# Reading a minibinder interface, variant by variant

The target is Migration and invasion enhancer 1.

Target sequence: MSGEPAPVSVVPPPGEVEAGSGVHIVVEYCKPCGFEATYLELASAVKEEYPGIEIESRLGGTGAFEIEINGQLVFSKLENGGFPYEKDLMEAIRRASNGEPVEKITNSRPPCVIL

Starting minibinder sequence: GLVIWIDELPKMSYEDLVKMKNAILDYAGMSSEEAKELLKEDYPEAAEMFEEAEKLIEQAKQNPSPELEEEVKEKLNAAIISLALKIAKLKASS

All the structures and binding effects described here are computed predictions, and none has been measured.

## The target's C-terminal tail

The first variant changes binder Ile4 to Met and Ala84 to Trp. In the starting design, our initial reference, Ile4 lies in the binder's strand and pairs its backbone with that of target Val113, while Ala84 rests against the same valine from helix 4.

With both changes, the complex is predicted to be far less stable, and the binder has no reliable placement. A tryptophan may be too large for the space beside target Val113, but the two changes cannot be judged separately. Neither is kept.

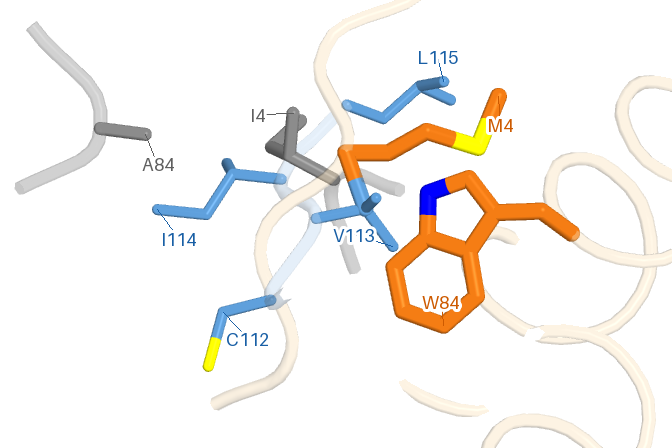
Binder Ile4 to Met and Ala84 to Trp beside target Cys112 through Leu115, with old side chains in gray, new ones in orange and target residues in blue. In every panel, a dashed line is a polar contact in that particular model; the discussion ignores those that don't recur across predictions.

The next variant changes binder Leu2 to Ala and Lys91 to Ala. Leu2, just before the strand, and Lys91, in helix 4, both touch the target's terminal Leu115 and hydrogen bond to its backbone.

With the alanines introduced, predicted affinity falls, so the reference stays. The model leaves the binding geometry uncertain. Shortening both side chains probably strips cover from target Leu115 and removes the lysine's hydrogen bond, though either change could dominate.

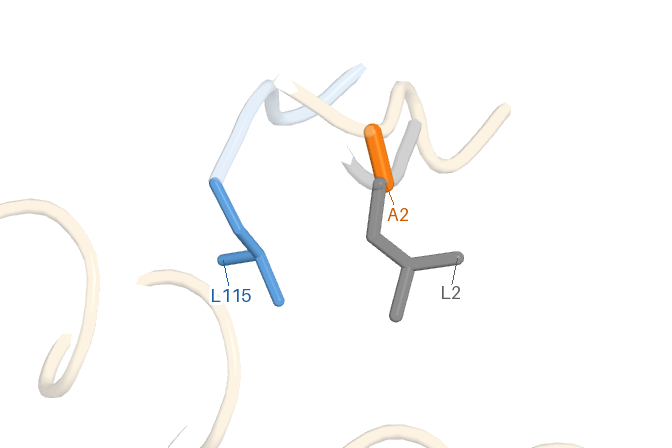
Binder Leu2 to Ala beside target Leu115, with the variant laid onto the earlier design's pose.

## The binder's helices and the surface around target Pro32

Another variant changes binder Asn77 to Thr. This helix 4 asparagine only grazes target Pro32, Cys33 and Gly34.

Predicted binding is better than that of the reference, and this variant takes its place. The binder shifts, and Thr77 settles against target Thr62. Binder Asp7 now reaches target Gly81 and hydrogen bonds to the backbone of Gly82, and binder Ile4 meets target Leu115. In exchange, binder Val3 leaves target Ile114, and binder Ile6 leaves target Phe35 and Phe83. Threonine's methyl group may offer a better packing surface, although the gain could come from the repositioning as a whole.

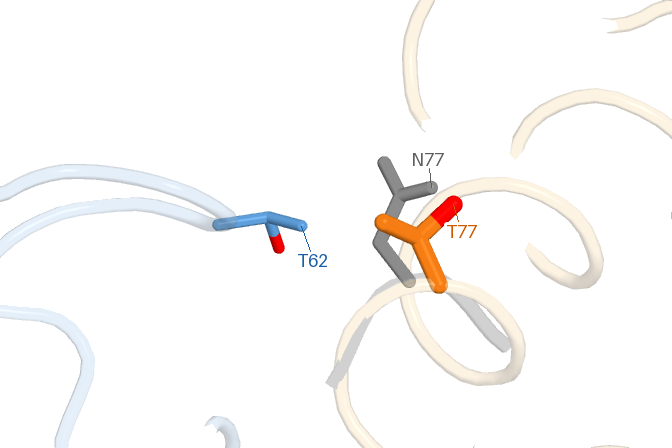
Binder Asn77 to Thr beside target Thr62, with the old binder laid onto the new pose.

In helix 3, binder Glu45 changes to Pro. The glutamate lies against target Lys31 and Pro32 and forms a salt bridge with the lysine.

The modelled interaction suffers, and the change is dropped. Pro45 touches only target Pro32. Proline has neither the charge nor the reach to engage target Lys31, which is a likely cost, and its ring also constrains the backbone.

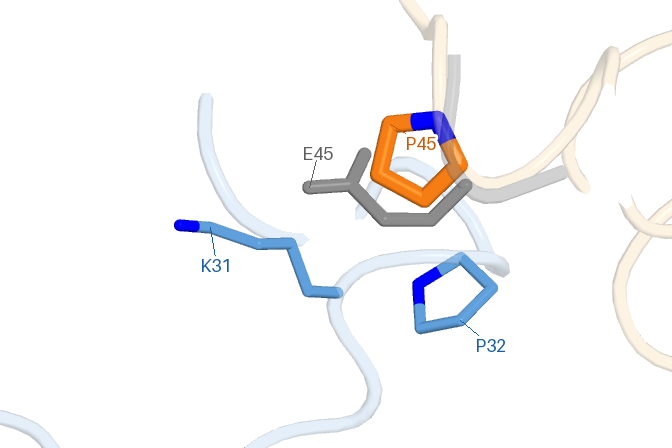
Binder Glu45 to Pro beside target Lys31 and Pro32.

At the same position, binder Glu45 to Trp replaces the salt-bridge partner of target Lys31 with a large aromatic group.

The complex is expected to be about as stable as before, so Glu45 stays. In a shifted arrangement, Trp45 leans on target Lys31 and Glu36. Binder Val3 and Ile6 recover the contacts they gave up earlier, while binder Asp7 and Tyr27 lose hydrogen bonds to the target's backbone. These trades may cancel out. They also suggest that the salt bridge is replaceable when the new side chain still reaches the lysine.

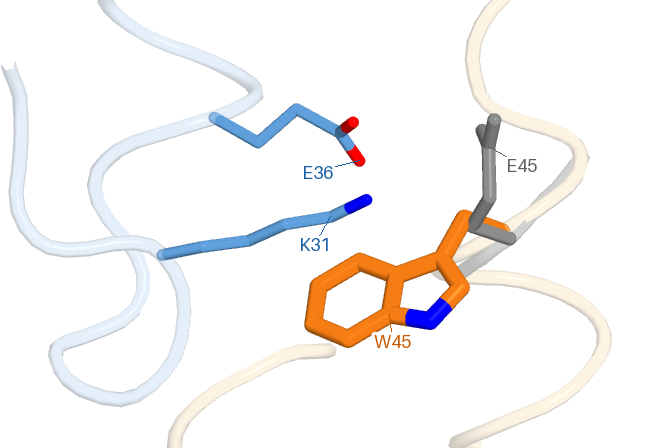
Binder Glu45 to Trp beside target Lys31 and Glu36, with the old binder laid onto the new pose.

Back in helix 4, binder Ser82 changes to Met. The serine's hydroxyl hydrogen bonds to the target backbone at Pro32, Cys33 and Gly34.

With methionine introduced, computed affinity falls sharply, and Ser82 is retained. No trustworthy bound arrangement emerges. Methionine cannot reproduce the hydroxyl's bonding, and it is probably too long for a site so close to the target's main chain.

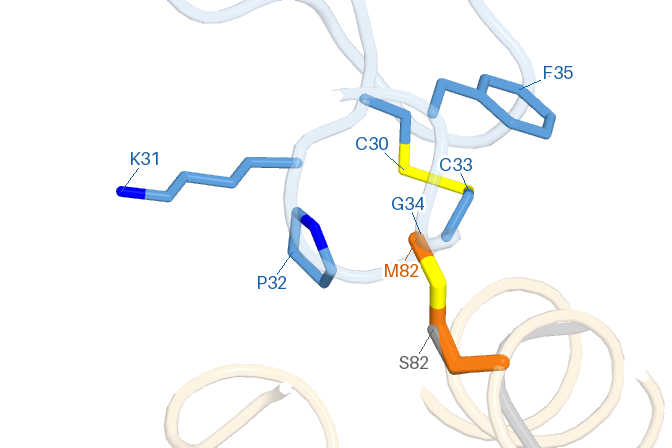
Binder Ser82 to Met beside target Cys30 through Phe35, with the variant laid onto the earlier design's pose.

A paired variant changes binder Trp5 to Phe and Ser82 to Ile. Trp5 contacts target Cys112 from the strand, while Ser82 bonds to the backbone of target Pro32 through Gly34.

Predicted binding is far worse than that of the reference, and neither change is carried forward. The model again cannot place the binder with confidence. Given the methionine result, a bulky nonpolar group at position 82 is the likelier cause, but Phe5 is not tested alone.

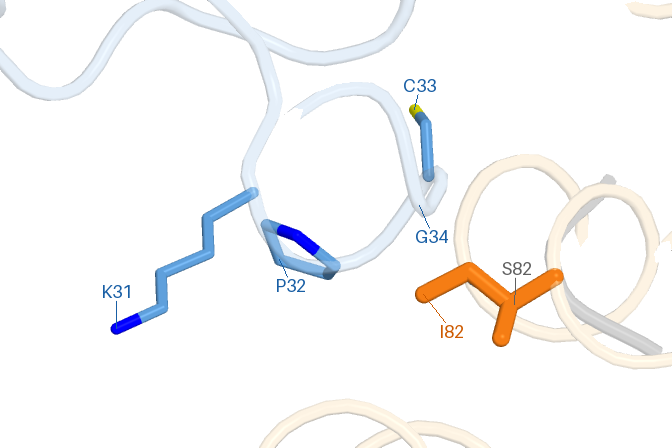
Binder Ser82 to Ile beside target Lys31 through Gly34, with the variant laid onto the earlier design's pose.

## Around target Cys112 and Phe35

In the strand, binder Val3 changes to Ile. The valine sits against target Cys112.

The predicted interaction is essentially unaffected, and Val3 stays. Ile3 touches the same cysteine. Both side chains branch at the beta carbon, a shape that suits strands, and the extra carbon appears to find nothing new to hold.

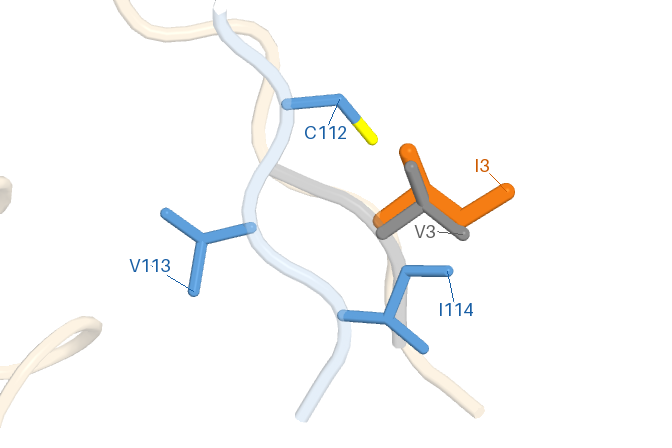
Binder Val3 to Ile beside target Cys112, Val113 and Ile114.

The next variant changes binder Ile81 to Leu. From helix 4, the isoleucine nestles against target Cys33 and Phe35.

Assuming the binder acquires this change, the complex is predicted to be far less stable, so Ile81 remains. There is no dependable structure from which to read new contacts. The two residues have the same atoms and differ in where they branch, which suggests that this spot is sensitive to shape and that hydrophobicity alone is not enough.

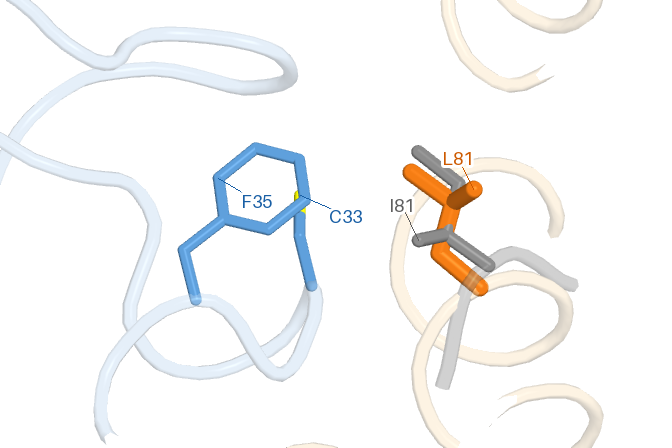
Binder Ile81 to Leu beside target Cys33 and Phe35.

Returning to the strand, binder Trp5 changes to Asn. The tryptophan's partner in the reference is target Cys112.

With asparagine introduced, predicted affinity rises, and Asn5 joins Thr77 in the reference. Asn5 still touches target Cys112. The neighboring binder Ile6 regains target Phe35 and Phe83 while losing Val113, and binder Leu85 also meets target Phe35. The large ring seems unnecessary here, and removing it may let other side chains settle against the target's aromatic residues.

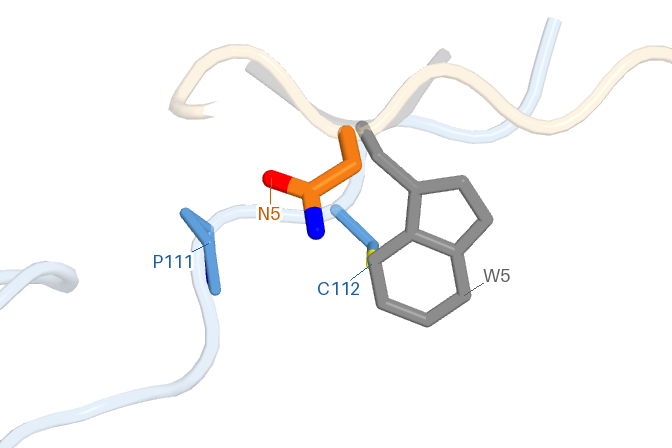
Binder Trp5 to Asn beside target Pro111 and Cys112.

From there, binder Asn5, still in contact with target Cys112, changes to Pro.

Modelled binding is worse than that of the reference, which keeps Asn5. Pro5 hardly reaches target Pro111 and Cys112, and binder Ile6 loses target Phe35 and Phe83. Proline lacks a backbone NH and restricts backbone angles, so it plausibly distorts the strand that positions Ile6.

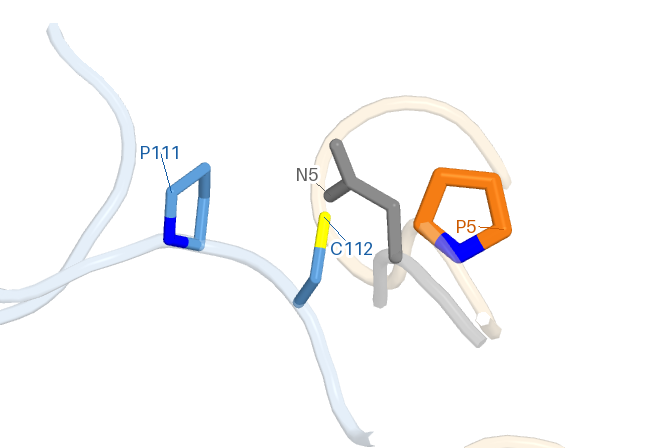
Binder Asn5 to Pro beside target Pro111 and Cys112.

## From the target's tail to Pro32

In helix 1, binder Tyr27 changes to Phe. The tyrosine presses against target Leu115 and hydrogen bonds to its backbone.

The computed interaction is about the same, and Tyr27 stays. Phe27 keeps the packing but has no hydroxyl for the hydrogen bond. That bond apparently adds little, as often happens when water can satisfy the same groups.

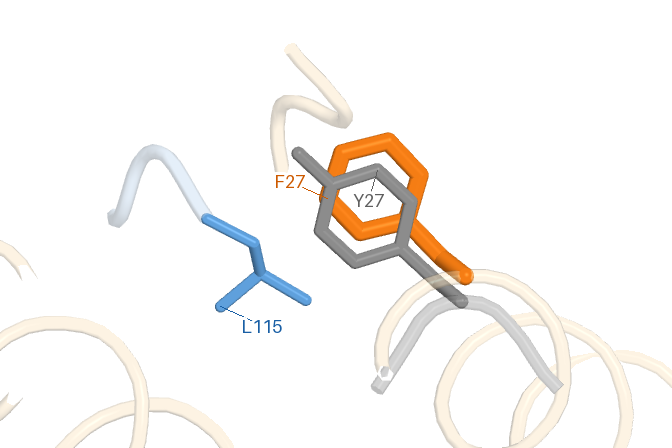
Binder Tyr27 to Phe beside target Leu115.

Another pair changes binder Leu2 to Met and Met49 to Phe. Leu2 touches target Leu115 and shares a backbone hydrogen bond with it, while Met49 meets target Pro32 from helix 3.

With these changes, the complex is expected to be more stable, and both enter the reference. Each new residue keeps its predecessor's contacts. Elsewhere, binder Glu45 regains its packing and salt bridge with target Lys31, absent from the previous reference's model, and binder Asp7 loses its packing against target Lys77. Aromatic rings often stack well on proline, and a flexible methionine may adapt well to a leucine, but neither change can be credited alone.

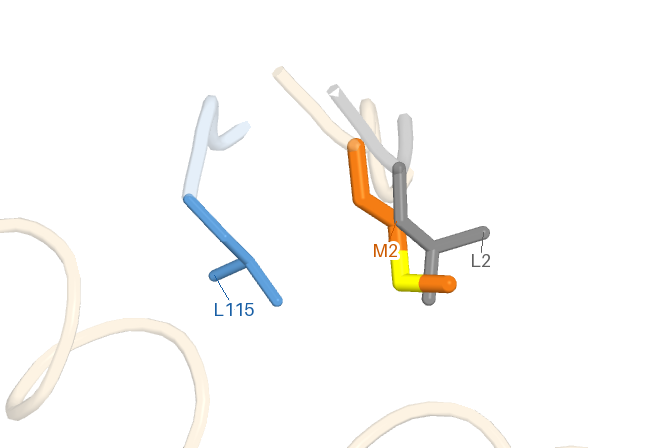
Binder Leu2 to Met beside target Leu115.

The following variant changes binder Val3 to Leu and Ala78 to Tyr. Val3 contacts target Cys112, and Ala78, in helix 4, lies against target Pro32 and Cys33.

With the pair introduced, predicted affinity falls, and both changes are dropped. The binder moves: Leu3 adds a contact with target Ile114, and Tyr78 sits on target Glu36 and Ala37 instead of the alanine's partners. Other contacts appear, including a hydrogen bond from binder Tyr43 to target Glu41, but binder Asp7 loses target Gly81 and Gly82. The tyrosine may be too large for the original spot, though Leu3 could share the cost.

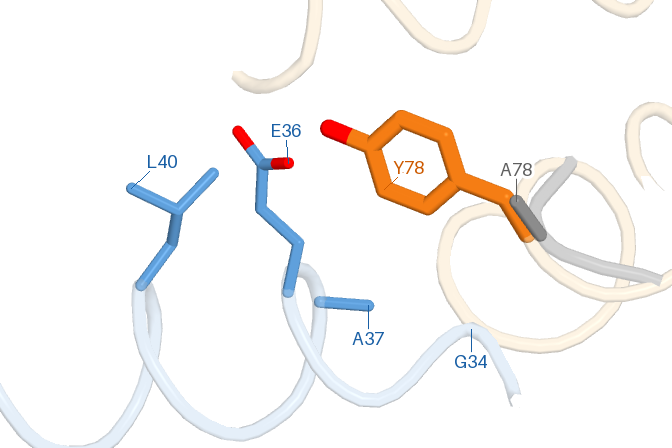
Binder Ala78 to Tyr beside target Gly34, Glu36, Ala37 and Leu40, with the old binder laid onto the new pose.

In the strand again, binder Ile4 changes to Lys. The isoleucine pairs its backbone with target Val113 and rests against target Leu115.

Predicted binding is worse than that of the reference, so Ile4 stays. Lys4 loses both interactions and only brushes target Cys112 and Val113. Binder Val3 and Asn5 also let go of target Cys112, and binder Ile6 of target Phe83. A charged, flexible side chain in this nonpolar setting seems to loosen the whole strand.

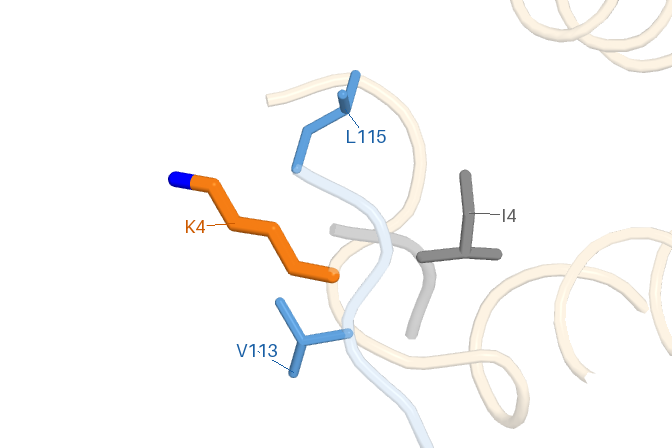
Binder Ile4 to Lys beside target Val113 and Leu115.

In helix 4, binder Ser82, the hydrogen-bond partner of the target backbone from Pro32 to Gly34, changes to Val.

The modelled interaction suffers badly, and the serine is kept. Val82 touches target Cys33 but makes none of those hydrogen bonds. Binder Leu85 gains target Val113, but some strand contacts and the salt bridge to target Lys31 disappear. Since even a compact valine fares so poorly, the missing hydroxyl probably matters in all the Ser82 replacements, perhaps along with crowding.

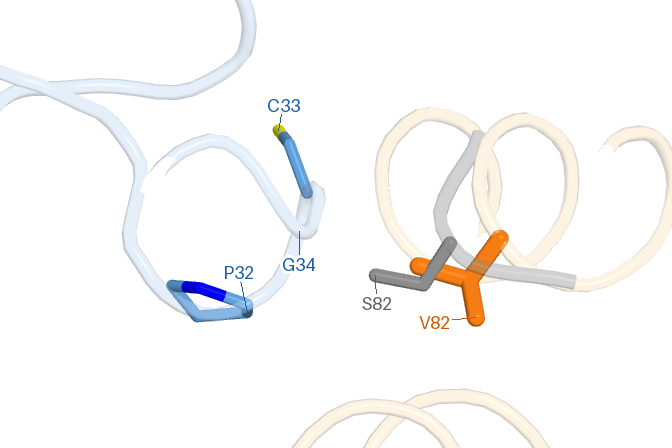
Binder Ser82 to Val beside target Pro32, Cys33 and Gly34.

## The whole interface

The best design in the series carries Leu2 to Met, Trp5 to Asn, Met49 to Phe and Asn77 to Thr. It is predicted to bind far better than the start, and its interface is modelled with confidence.

Final minibinder sequence: GMVINIDELPKMSYEDLVKMKNAILDYAGMSSEEAKELLKEDYPEAAEFFEEAEKLIEQAKQNPSPELEEEVKEKLTAAIISLALKIAKLKASS

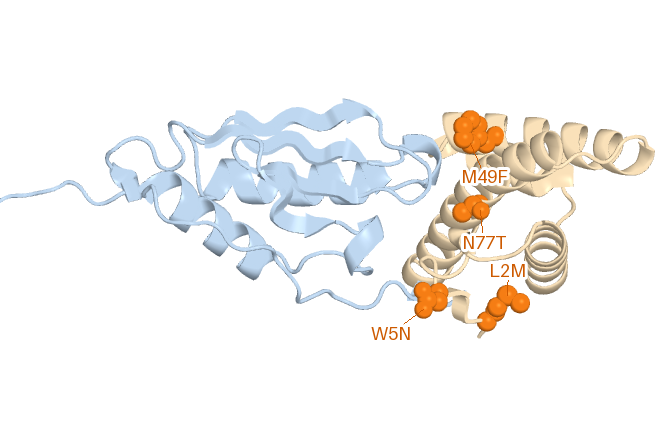
The whole final complex, with the target in pale blue, the binder in pale orange and the side chains that differ from the start as orange spheres.

## What this target wants from a binder

Along the target's tail, the predictions favor an extended binder segment whose residues 2, 4 and 6 pair backbones with target Leu115, Val113 and Pro111. Binder position 4 favors nonpolar isoleucine over lysine, and position 3 accepts valine or isoleucine. Position 5 does better with asparagine than with tryptophan or proline, possibly because binder Ile6 can then reach target Phe35 and Phe83. Binder Asp7 adds a salt bridge to target Lys77. Binder Met2, Ile4, Ile24, Tyr27, Ile87 and Lys91 surround target Leu115, and the tyrosine's hydroxyl appears optional.

Around target Pro32, the predictions favor a close fit: serine at binder position 82 to bond with the target backbone, isoleucine at 81, and threonine at 77 facing target Thr62. Binder position 45 accepts glutamate or tryptophan, both of which reach target Lys31, and phenylalanine at 49 is favored in combination with Met2.

The clearest things to avoid, by these predictions, are larger nonpolar residues at binder position 82 and leucine at 81, followed by lysine at 4 and proline at 5 or 45. Large aromatics in place of binder Ala78 or Ala84, and alanines at positions 2 and 91, also look unfavorable, though that evidence comes only from paired changes.